# Tuning an antibody against an Mrr-like domain

The target is the restriction system protein Mrr-like N-terminal domain-containing protein from Actinomycetota.

Target sequence: MSRRDLVHILDALWTASGGRPNVGMSVSDLDIAIGRGRRDMRTPLNLQSLNEDGRAAPLPDGTWALTPAGIDWLKQDRELSDR

Starting antibody Fv, numbered sequentially along each chain: VH: QVQLVQSGAEVKKPGSSVKVSCKASGGTFSDYESNWVRQAPGQGLEWMGGIIVAEDMINYAQKFQGRVTITADKSTSTAYMELSSLRSEDTAVYYCARIPSPEEPDDDDEEVWGQGTTVTVSS VL: QSVLTQPPSASGTPGQRVTISCSGSSSNIGGTWVNWYQQLPGTAPKLLIYDDKKRPSGVPDRFSGSKSGTSASLAISGLQSEDEADYYCAAIDVSTAAAVFGGGIKLTVL

In silico complex, binder last:
């Protein structure tokens, strides 16, 4: 699983939510946002990995959202690029 | 357009393995997702697993985990599915299907299915 | 049983409109895309509808797909004898990272 792809998904979820938890995005809309125009297993597998790490979670409506831990992780990742 | 041609029918003994090939021809799939679906006589479609070739990302249906191996060869545009420890209930038609990668610019590319490979497992 | 639920059969007469249903969950139909496949006797499945409602090139506009919540429907208007086939819904289940199918529905044209 590419770290770049996982960060790209987290960034898309951030943009859609304004950096807030529990604001979801469908897998279909997420594919569009990250430039994946074809419907395949890549995004579902990436989301499964993020869920296992506690950084994203499914909502009851089938959309996916950042968790508080995912938000904190992404902030830290962005700050490391300043070094 | 792209056509998928699968290997020929096989008759197998229980406990053996079968490897089915699926070769693309007539078009240019440089990157793709390849899926394997089987259908037992008189039954519905059952997904076995798939591979995203560019990423070498492979996933298997839980039912087949440990018995199925899916591989692809980009240089020959051929995908393979091997099923081991065959049982009579593995008697089915095995299909391959391909979807172009999301990185392909042509949204008119369709999911394409092979003709199917009949595998008969008999004692 | 199949992960997605379809009735086992349906019937109609030529010219009639028939609707074929498919039920799933928030982890599949509710969270991803629905494809529909037509399988004529003795042939490989053919993609009929993808991404909930889009038709591949060559599929007539009398076939239409829709989705609401965790359920999907395929509608066939102007039913023809050649529409007699098995129809399968399919989706991605994000909780298992797997493609999932309905059990299939046999459509008979009387």

All structures and binding effects here are computed rather than measured, so they may be mistaken.

## The light and heavy CDR3 loops

The first mutant is light A97D, in CDR-L3, where the alanine rests against target Q48. Predicted binding is greatly diminished, and the starting design remains the parent sequence. No reliable bound structure emerges, but a plausible cause is the cost of stripping water from a charged group at a close contact.

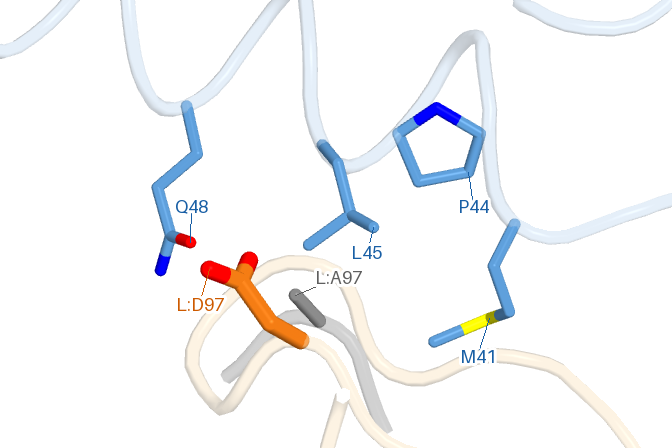
Light A97D is laid onto the parent's pose near target M41, P44, L45 and Q48, with the old side chain gray, the new one orange and target residues blue. Throughout, dashed lines are the polar contacts of just the one model drawn; the text follows the consensus of the predictions, so the two can differ.

Heavy S101L changes a CDR-H3 serine that only grazes target R38 and R42. In our computational screen, it is predicted to strengthen binding. The leucine packs against target D40 and R42, probably filling space that serine is too short to reach. It joins the parent sequence.

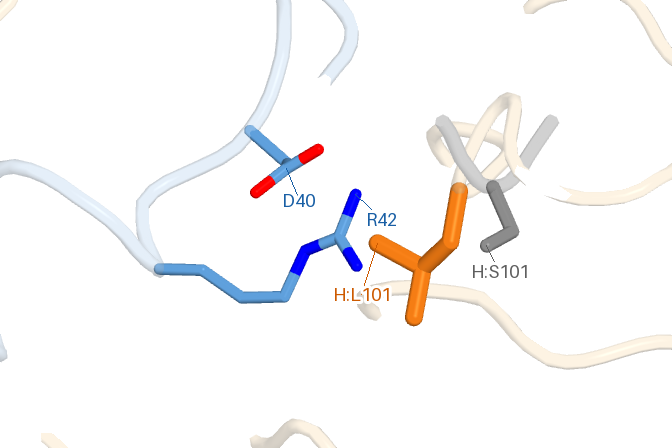
Heavy S101L is shown with target D40 and R42.

Heavy I99T alters a nearby isoleucine in faint contact with target R39 and D40. Applied to this binder, it is predicted to be detrimental, so isoleucine stays. Threonine makes no lasting target contact, suggesting that bulk is useful here even where the contact looks marginal.

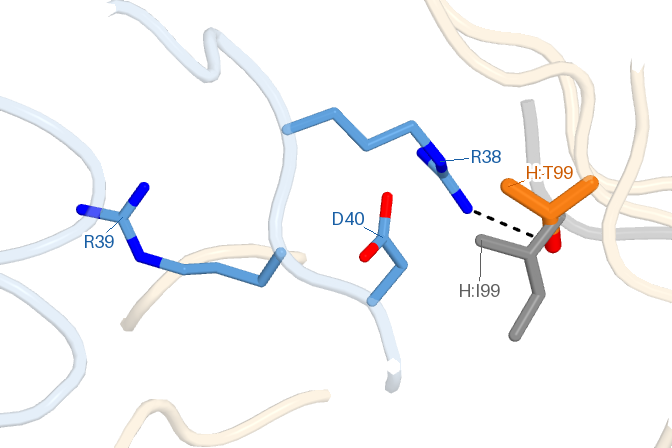
Heavy I99T is shown with target R38, R39 and D40.

Heavy P100K replaces a proline with no consistent target contact. The mutation leaves modelled binding about unchanged and is not kept. The lysine brushes target R38, and heavy E111 gains a salt bridge to that arginine, with no evident net benefit.

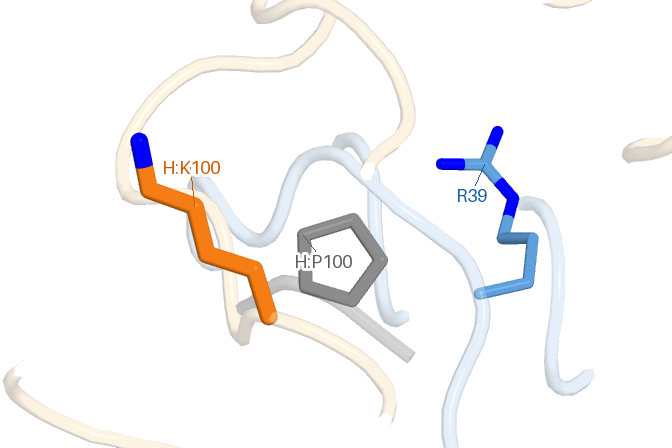
Heavy P100K is shown with target R39.

## The light loops and CDR-H3

Light T32N + T96S changes a CDR-L1 threonine lying against target V27 and a CDR-L3 threonine that skims target Q48. Our calculations indicate that the pair is roughly neutral toward complex formation, and neither is adopted. Both replacements keep the old contacts, which may explain the tolerance despite some shifts elsewhere.

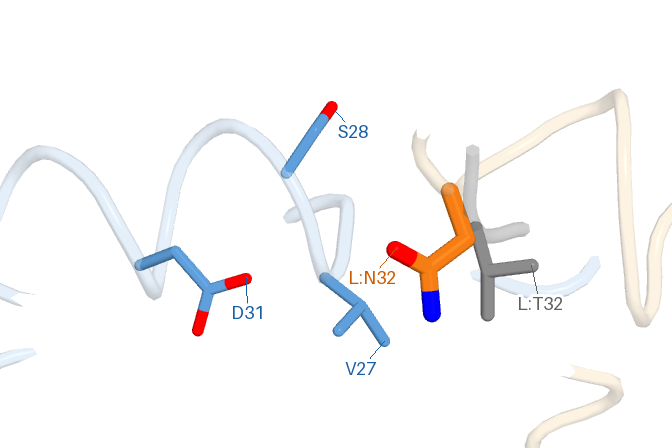
Light T32N is shown with target V27, S28 and D31.

Heavy E103R reverses the charge of a CDR-H3 glutamate that has no stable contact with the target. Relative to the parent sequence, it makes a poorer predicted binder and is dropped. The new arginine lies against target R38, so repulsion between the positive charges probably outweighs the added packing.

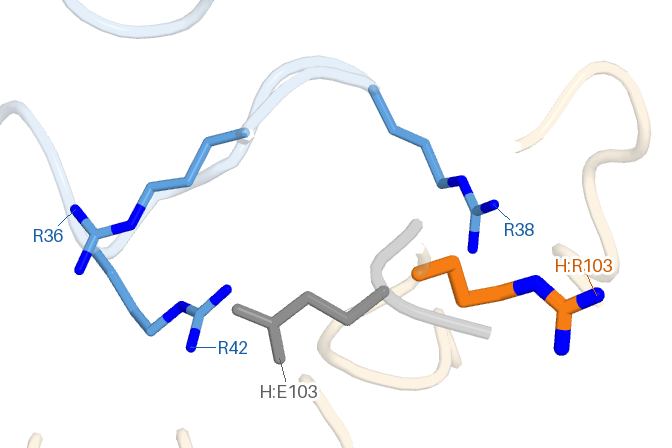
Heavy E103R is shown with target R36, R38 and R42.

Mutant heavy L101M revisits the leucine that sits against target D40 and R42; predicted binding is preserved. Methionine keeps only the R42 contact, while heavy E55 gains a salt bridge to that same residue. Either long hydrophobic side chain seems to serve, and leucine stays.

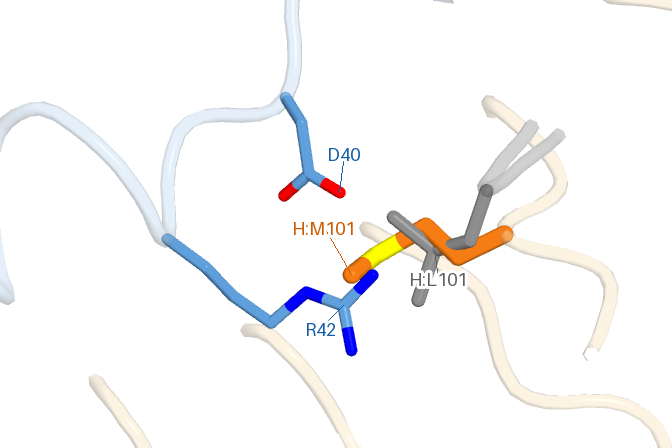
Heavy L101M is shown with target D40 and R42.

Light W33Y shrinks a CDR-L1 tryptophan that spans target V27, R38, R39, D40 and P44. Our screen predicts essentially unchanged binding, so the parent sequence stands. Tyrosine packs against target S28, R38 and R39, and the heavy chain gains backbone hydrogen bonds. A smaller aromatic ring appears sufficient.

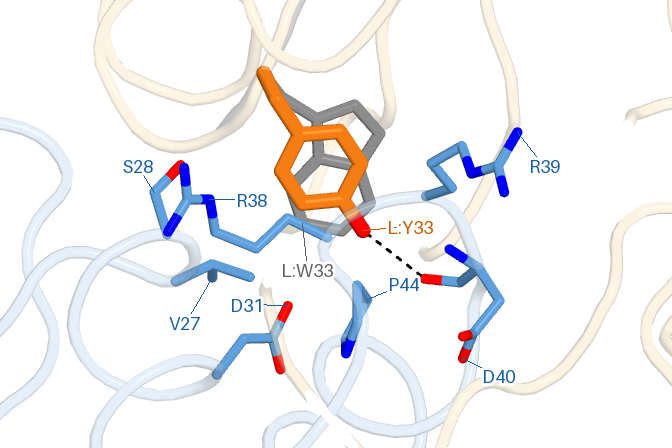
Light W33Y is shown with target V27, S28, D31, R38, R39, D40 and P44.

## Around target M41

Light I92K puts a lysine in CDR-L3, where isoleucine nestles against target M41 and P44. The change is predicted to be highly detrimental and is discarded. With no trustworthy pose, the new contacts are unknown, but a charge is likely a poor match for those nonpolar side chains.

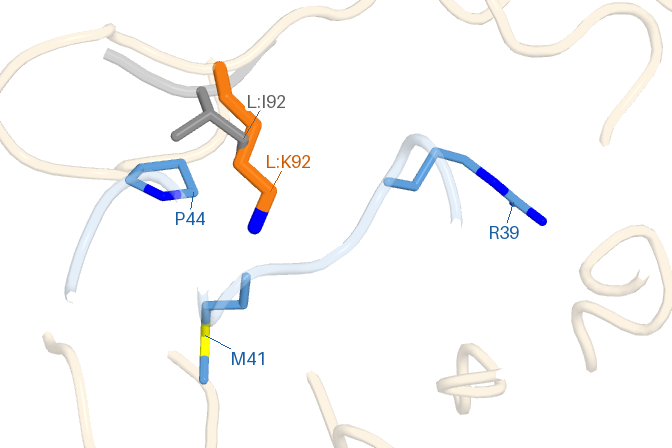
Light I92K is shown with target R39, M41 and P44.

Heavy I52Y enlarges a CDR-H2 residue that contacts target M41 and R42. It weakens computed binding, and isoleucine is retained. The tyrosine hydrogen-bonds to target D40 and to the backbone of target R39 and M41. However, heavy L101 loses its packing against target D40 and R42, and light A97 loses target Q48. The larger ring seems to win its contacts at the expense of others.

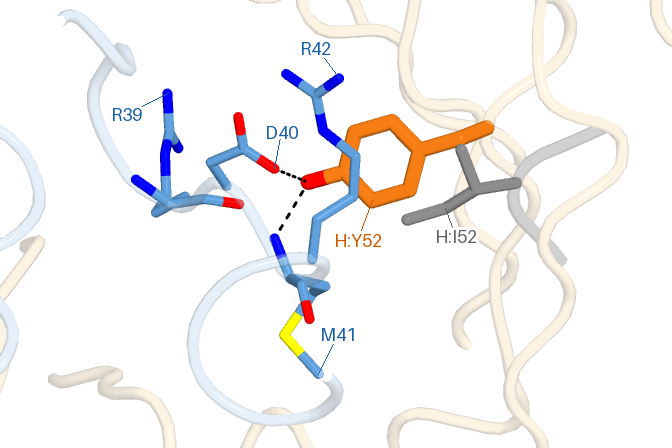
Heavy I52Y is shown with target R39, D40, M41 and R42.

Heavy E33H + M57T changes two loops. In CDR-H1, E33 touches target M41 and hydrogen-bonds to its backbone, while lying against the like-charged target D40. In CDR-H2, M57 touches target M1, R42 and L45. Our calculations indicate that the pair disfavors complex formation, so it is set aside. Histidine retains only the packing on target M41, and threonine scarcely reaches target L45. Lost hydrophobic contact may outweigh any relief of repulsion, though the two effects cannot be separated.

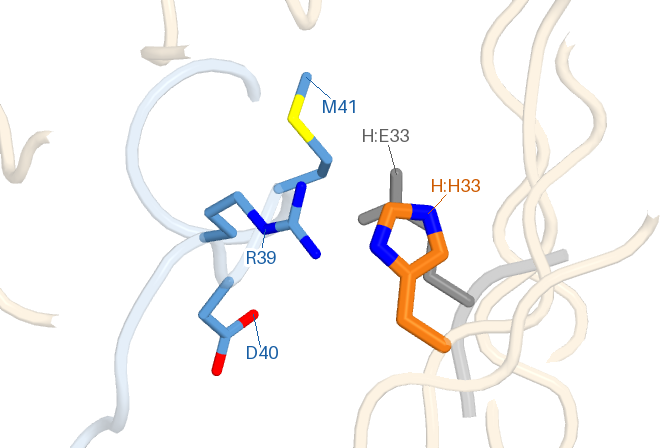
Heavy E33H is shown with target R39, D40 and M41.

Light T32S + I92Y alters the threonine on target V27 and the isoleucine on target M41 and P44. Compared with the parent sequence, this is a far poorer predicted binder, and it is rejected. No dependable complex is modelled. Crowding by tyrosine would fit the sensitivity of light position 92 seen with lysine, but the serine may also contribute.

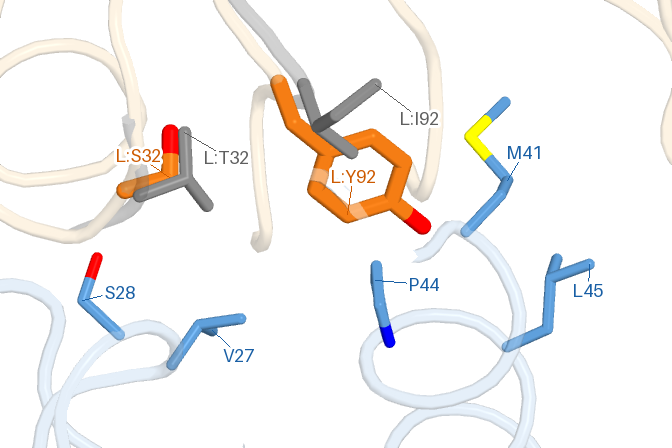
Light T32S + I92Y is shown with target V27, S28, M41, P44 and L45.

## Light position 33 and the CDR3 loops

Heavy E103T + light W33D replaces a glutamate with no regular target partner and the tryptophan covering target V27, R38 to D40, and P44. Predicted binding is diminished, and neither mutation is kept. The threonine makes no steady contact, while the aspartate offers only a hydrogen bond to target S28. Losing the aromatic surface is the likelier cause, though this mutant does not isolate it.

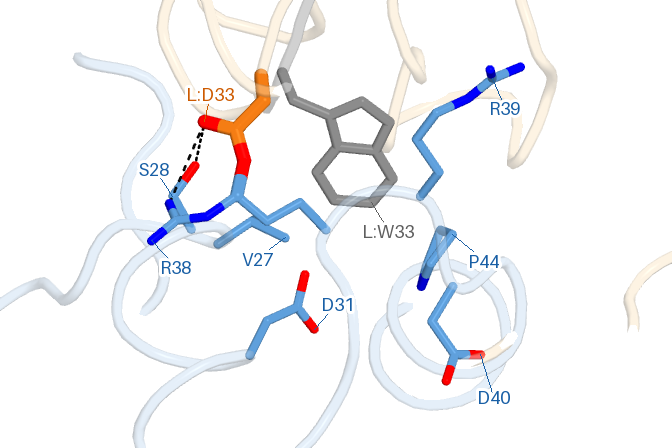
Light W33D is shown with target V27, S28, D31, R38, R39, D40 and P44.

Light W33F + A97V changes that same tryptophan along with the alanine on target Q48. In our screen, the pair is predicted to strengthen binding, and both enter the parent sequence. Phenylalanine settles against a different patch, target S28, D31, I32 and G37, while valine meets target P44 and L45. Elsewhere, heavy W47 gains contact with target M41, heavy P100 packs against target R38, and light Y37 hydrogen-bonds to target R39. Heavy E33 loses its hold on target M41, but also its charge clash with target D40. Better nonpolar fit may underlie this rearrangement, although neither mutation can take the credit alone.

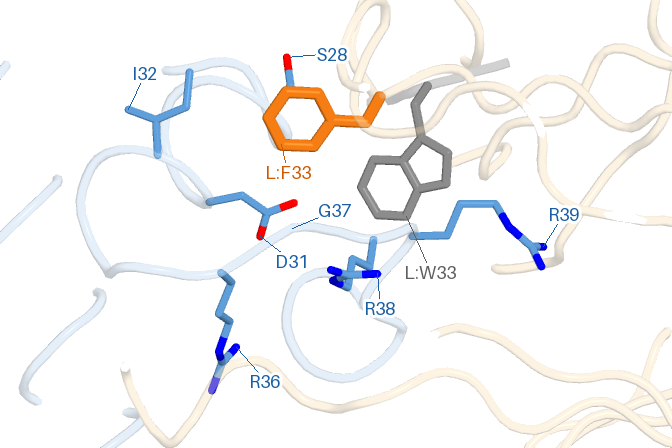
Light W33F is shown with target S28, D31, I32 and R36 to R39.

## CDR-H2 and target L45

Heavy N59R replaces an asparagine that leans on target L45. In this binder, it is predicted to be strongly detrimental, so asparagine stays. Arginine still touches that leucine, but heavy I99 loses target R38, and light G31 loses a backbone hydrogen bond to target S28. The long, charged side chain may nudge the whole interface, though the contacts do not fully explain so large a drop.

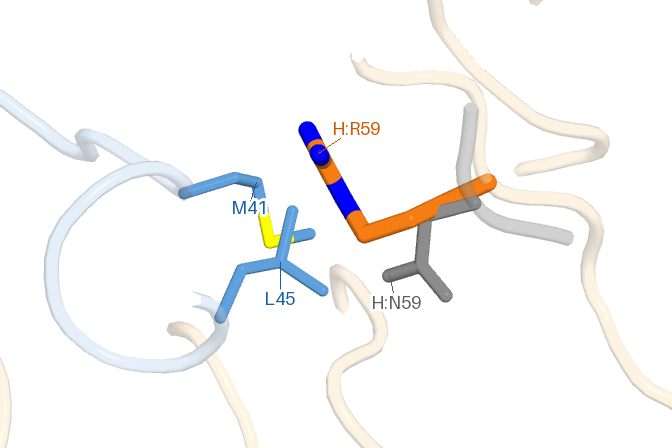
Heavy N59R is shown with target M41 and L45.

## CDR-L1 and the base of CDR-H3

Light T32D changes the threonine beside target V27. It weakens modelled binding and is not carried forward. Aspartate keeps that contact but sits close to target D31, which light F33 no longer touches. Repulsion between the acids is a likely cause, especially as the similarly shaped but neutral asparagine is tolerated in the earlier double mutant.

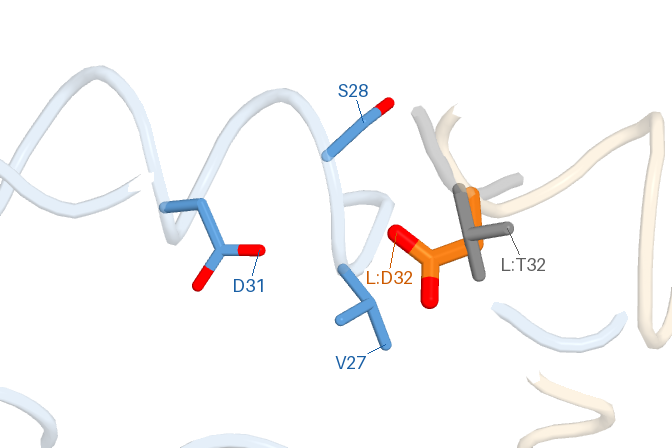
Light T32D is shown with target V27, S28 and D31.

Heavy I99H swaps an isoleucine that, in the current parent sequence, packs against target R38. Our calculations find it about neutral toward complex formation, and isoleucine remains. Histidine only lightly touches target R38 and R39, while heavy E33 regains both its hydrogen bond to the target M41 backbone and its proximity to target D40. Histidine may supply bulk that threonine lacks, although the two are tested in different parents.

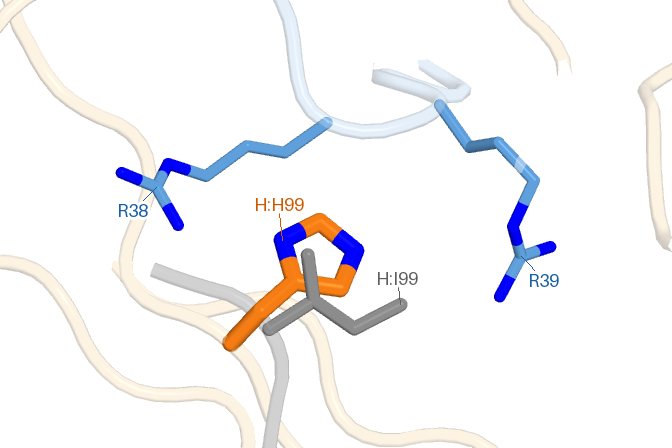
Heavy I99H is shown with target R38 and R39.

Light G31N adds a side chain to a CDR-L1 glycine whose backbone hydrogen-bonds with target V27 and S28. Relative to the parent sequence, it makes a better predicted binder and is kept. Asparagine preserves the backbone-to-backbone bonds, packs against target S26 and G62, and hydrogen-bonds to the backbone of target D61. Light V94 also gains contact with target W64. The benefit probably comes from widening the interface while keeping the backbone pairing.

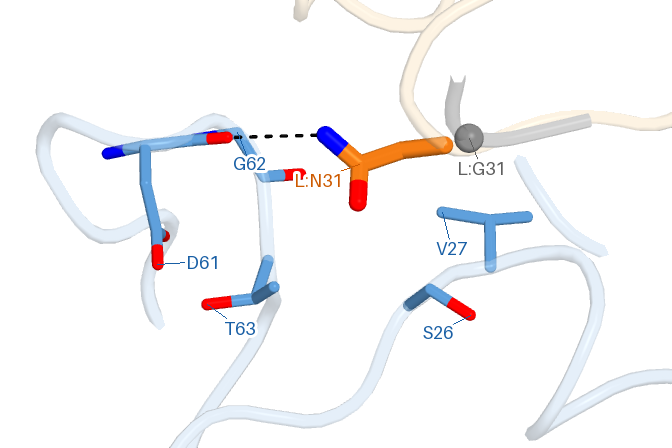
Light G31N is shown with target S26, V27, D61, G62 and T63.

## The whole interface

The best design overall carries heavy S101L and light G31N + W33F + A97V, and is predicted to bind far better than the start.

Final sequence: VH: QVQLVQSGAEVKKPGSSVKVSCKASGGTFSDYESNWVRQAPGQGLEWMGGIIVAEDMINYAQKFQGRVTITADKSTSTAYMELSSLRSEDTAVYYCARIPLPEEPDDDDEEVWGQGTTVTVSS VL: QSVLTQPPSASGTPGQRVTISCSGSSSNIGNTFVNWYQQLPGTAPKLLIYDDKKRPSGVPDRFSGSKSGTSASLAISGLQSEDEADYYCAAIDVSTVAAVFGGGIKLTVL

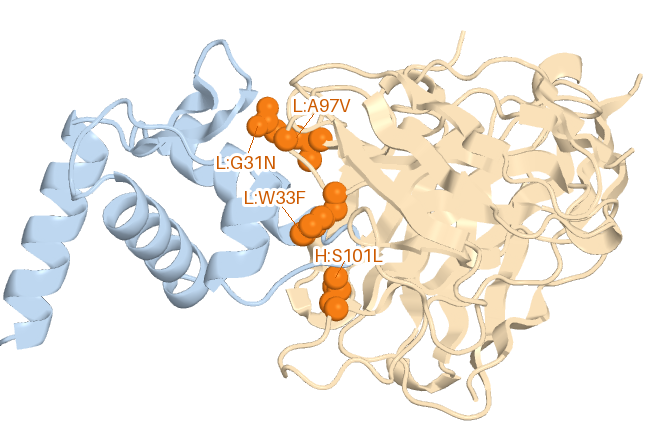
The final complex is shown with the target pale blue, the binder pale orange and the side chains that differ from the start as orange spheres.

The predictions favor hydrophobic side chains of moderate size across the target's D40 to L45 stretch. These are isoleucine at light 92 and heavy 52, and leucine or methionine at heavy 101, supported by heavy M57 and light V97. Beside target R38, heavy 99 does better with isoleucine or histidine than with threonine.

Along target S26 to I32, they favor an uncharged residue at light 32 and an aromatic ring at light 33, where phenylalanine paired with light V97 does best. Asparagine at light 31 keeps the backbone pairing and extends the interface to target D61 and G62.

The predictions argue most strongly against charges beside target M41, P44 and L45, as tried at light 92, light 97 and heavy 59. They also discourage placing like charges next to target R38 or D31, and adding a bulky ring at heavy 52, where new hydrogen bonds come with lost packing elsewhere.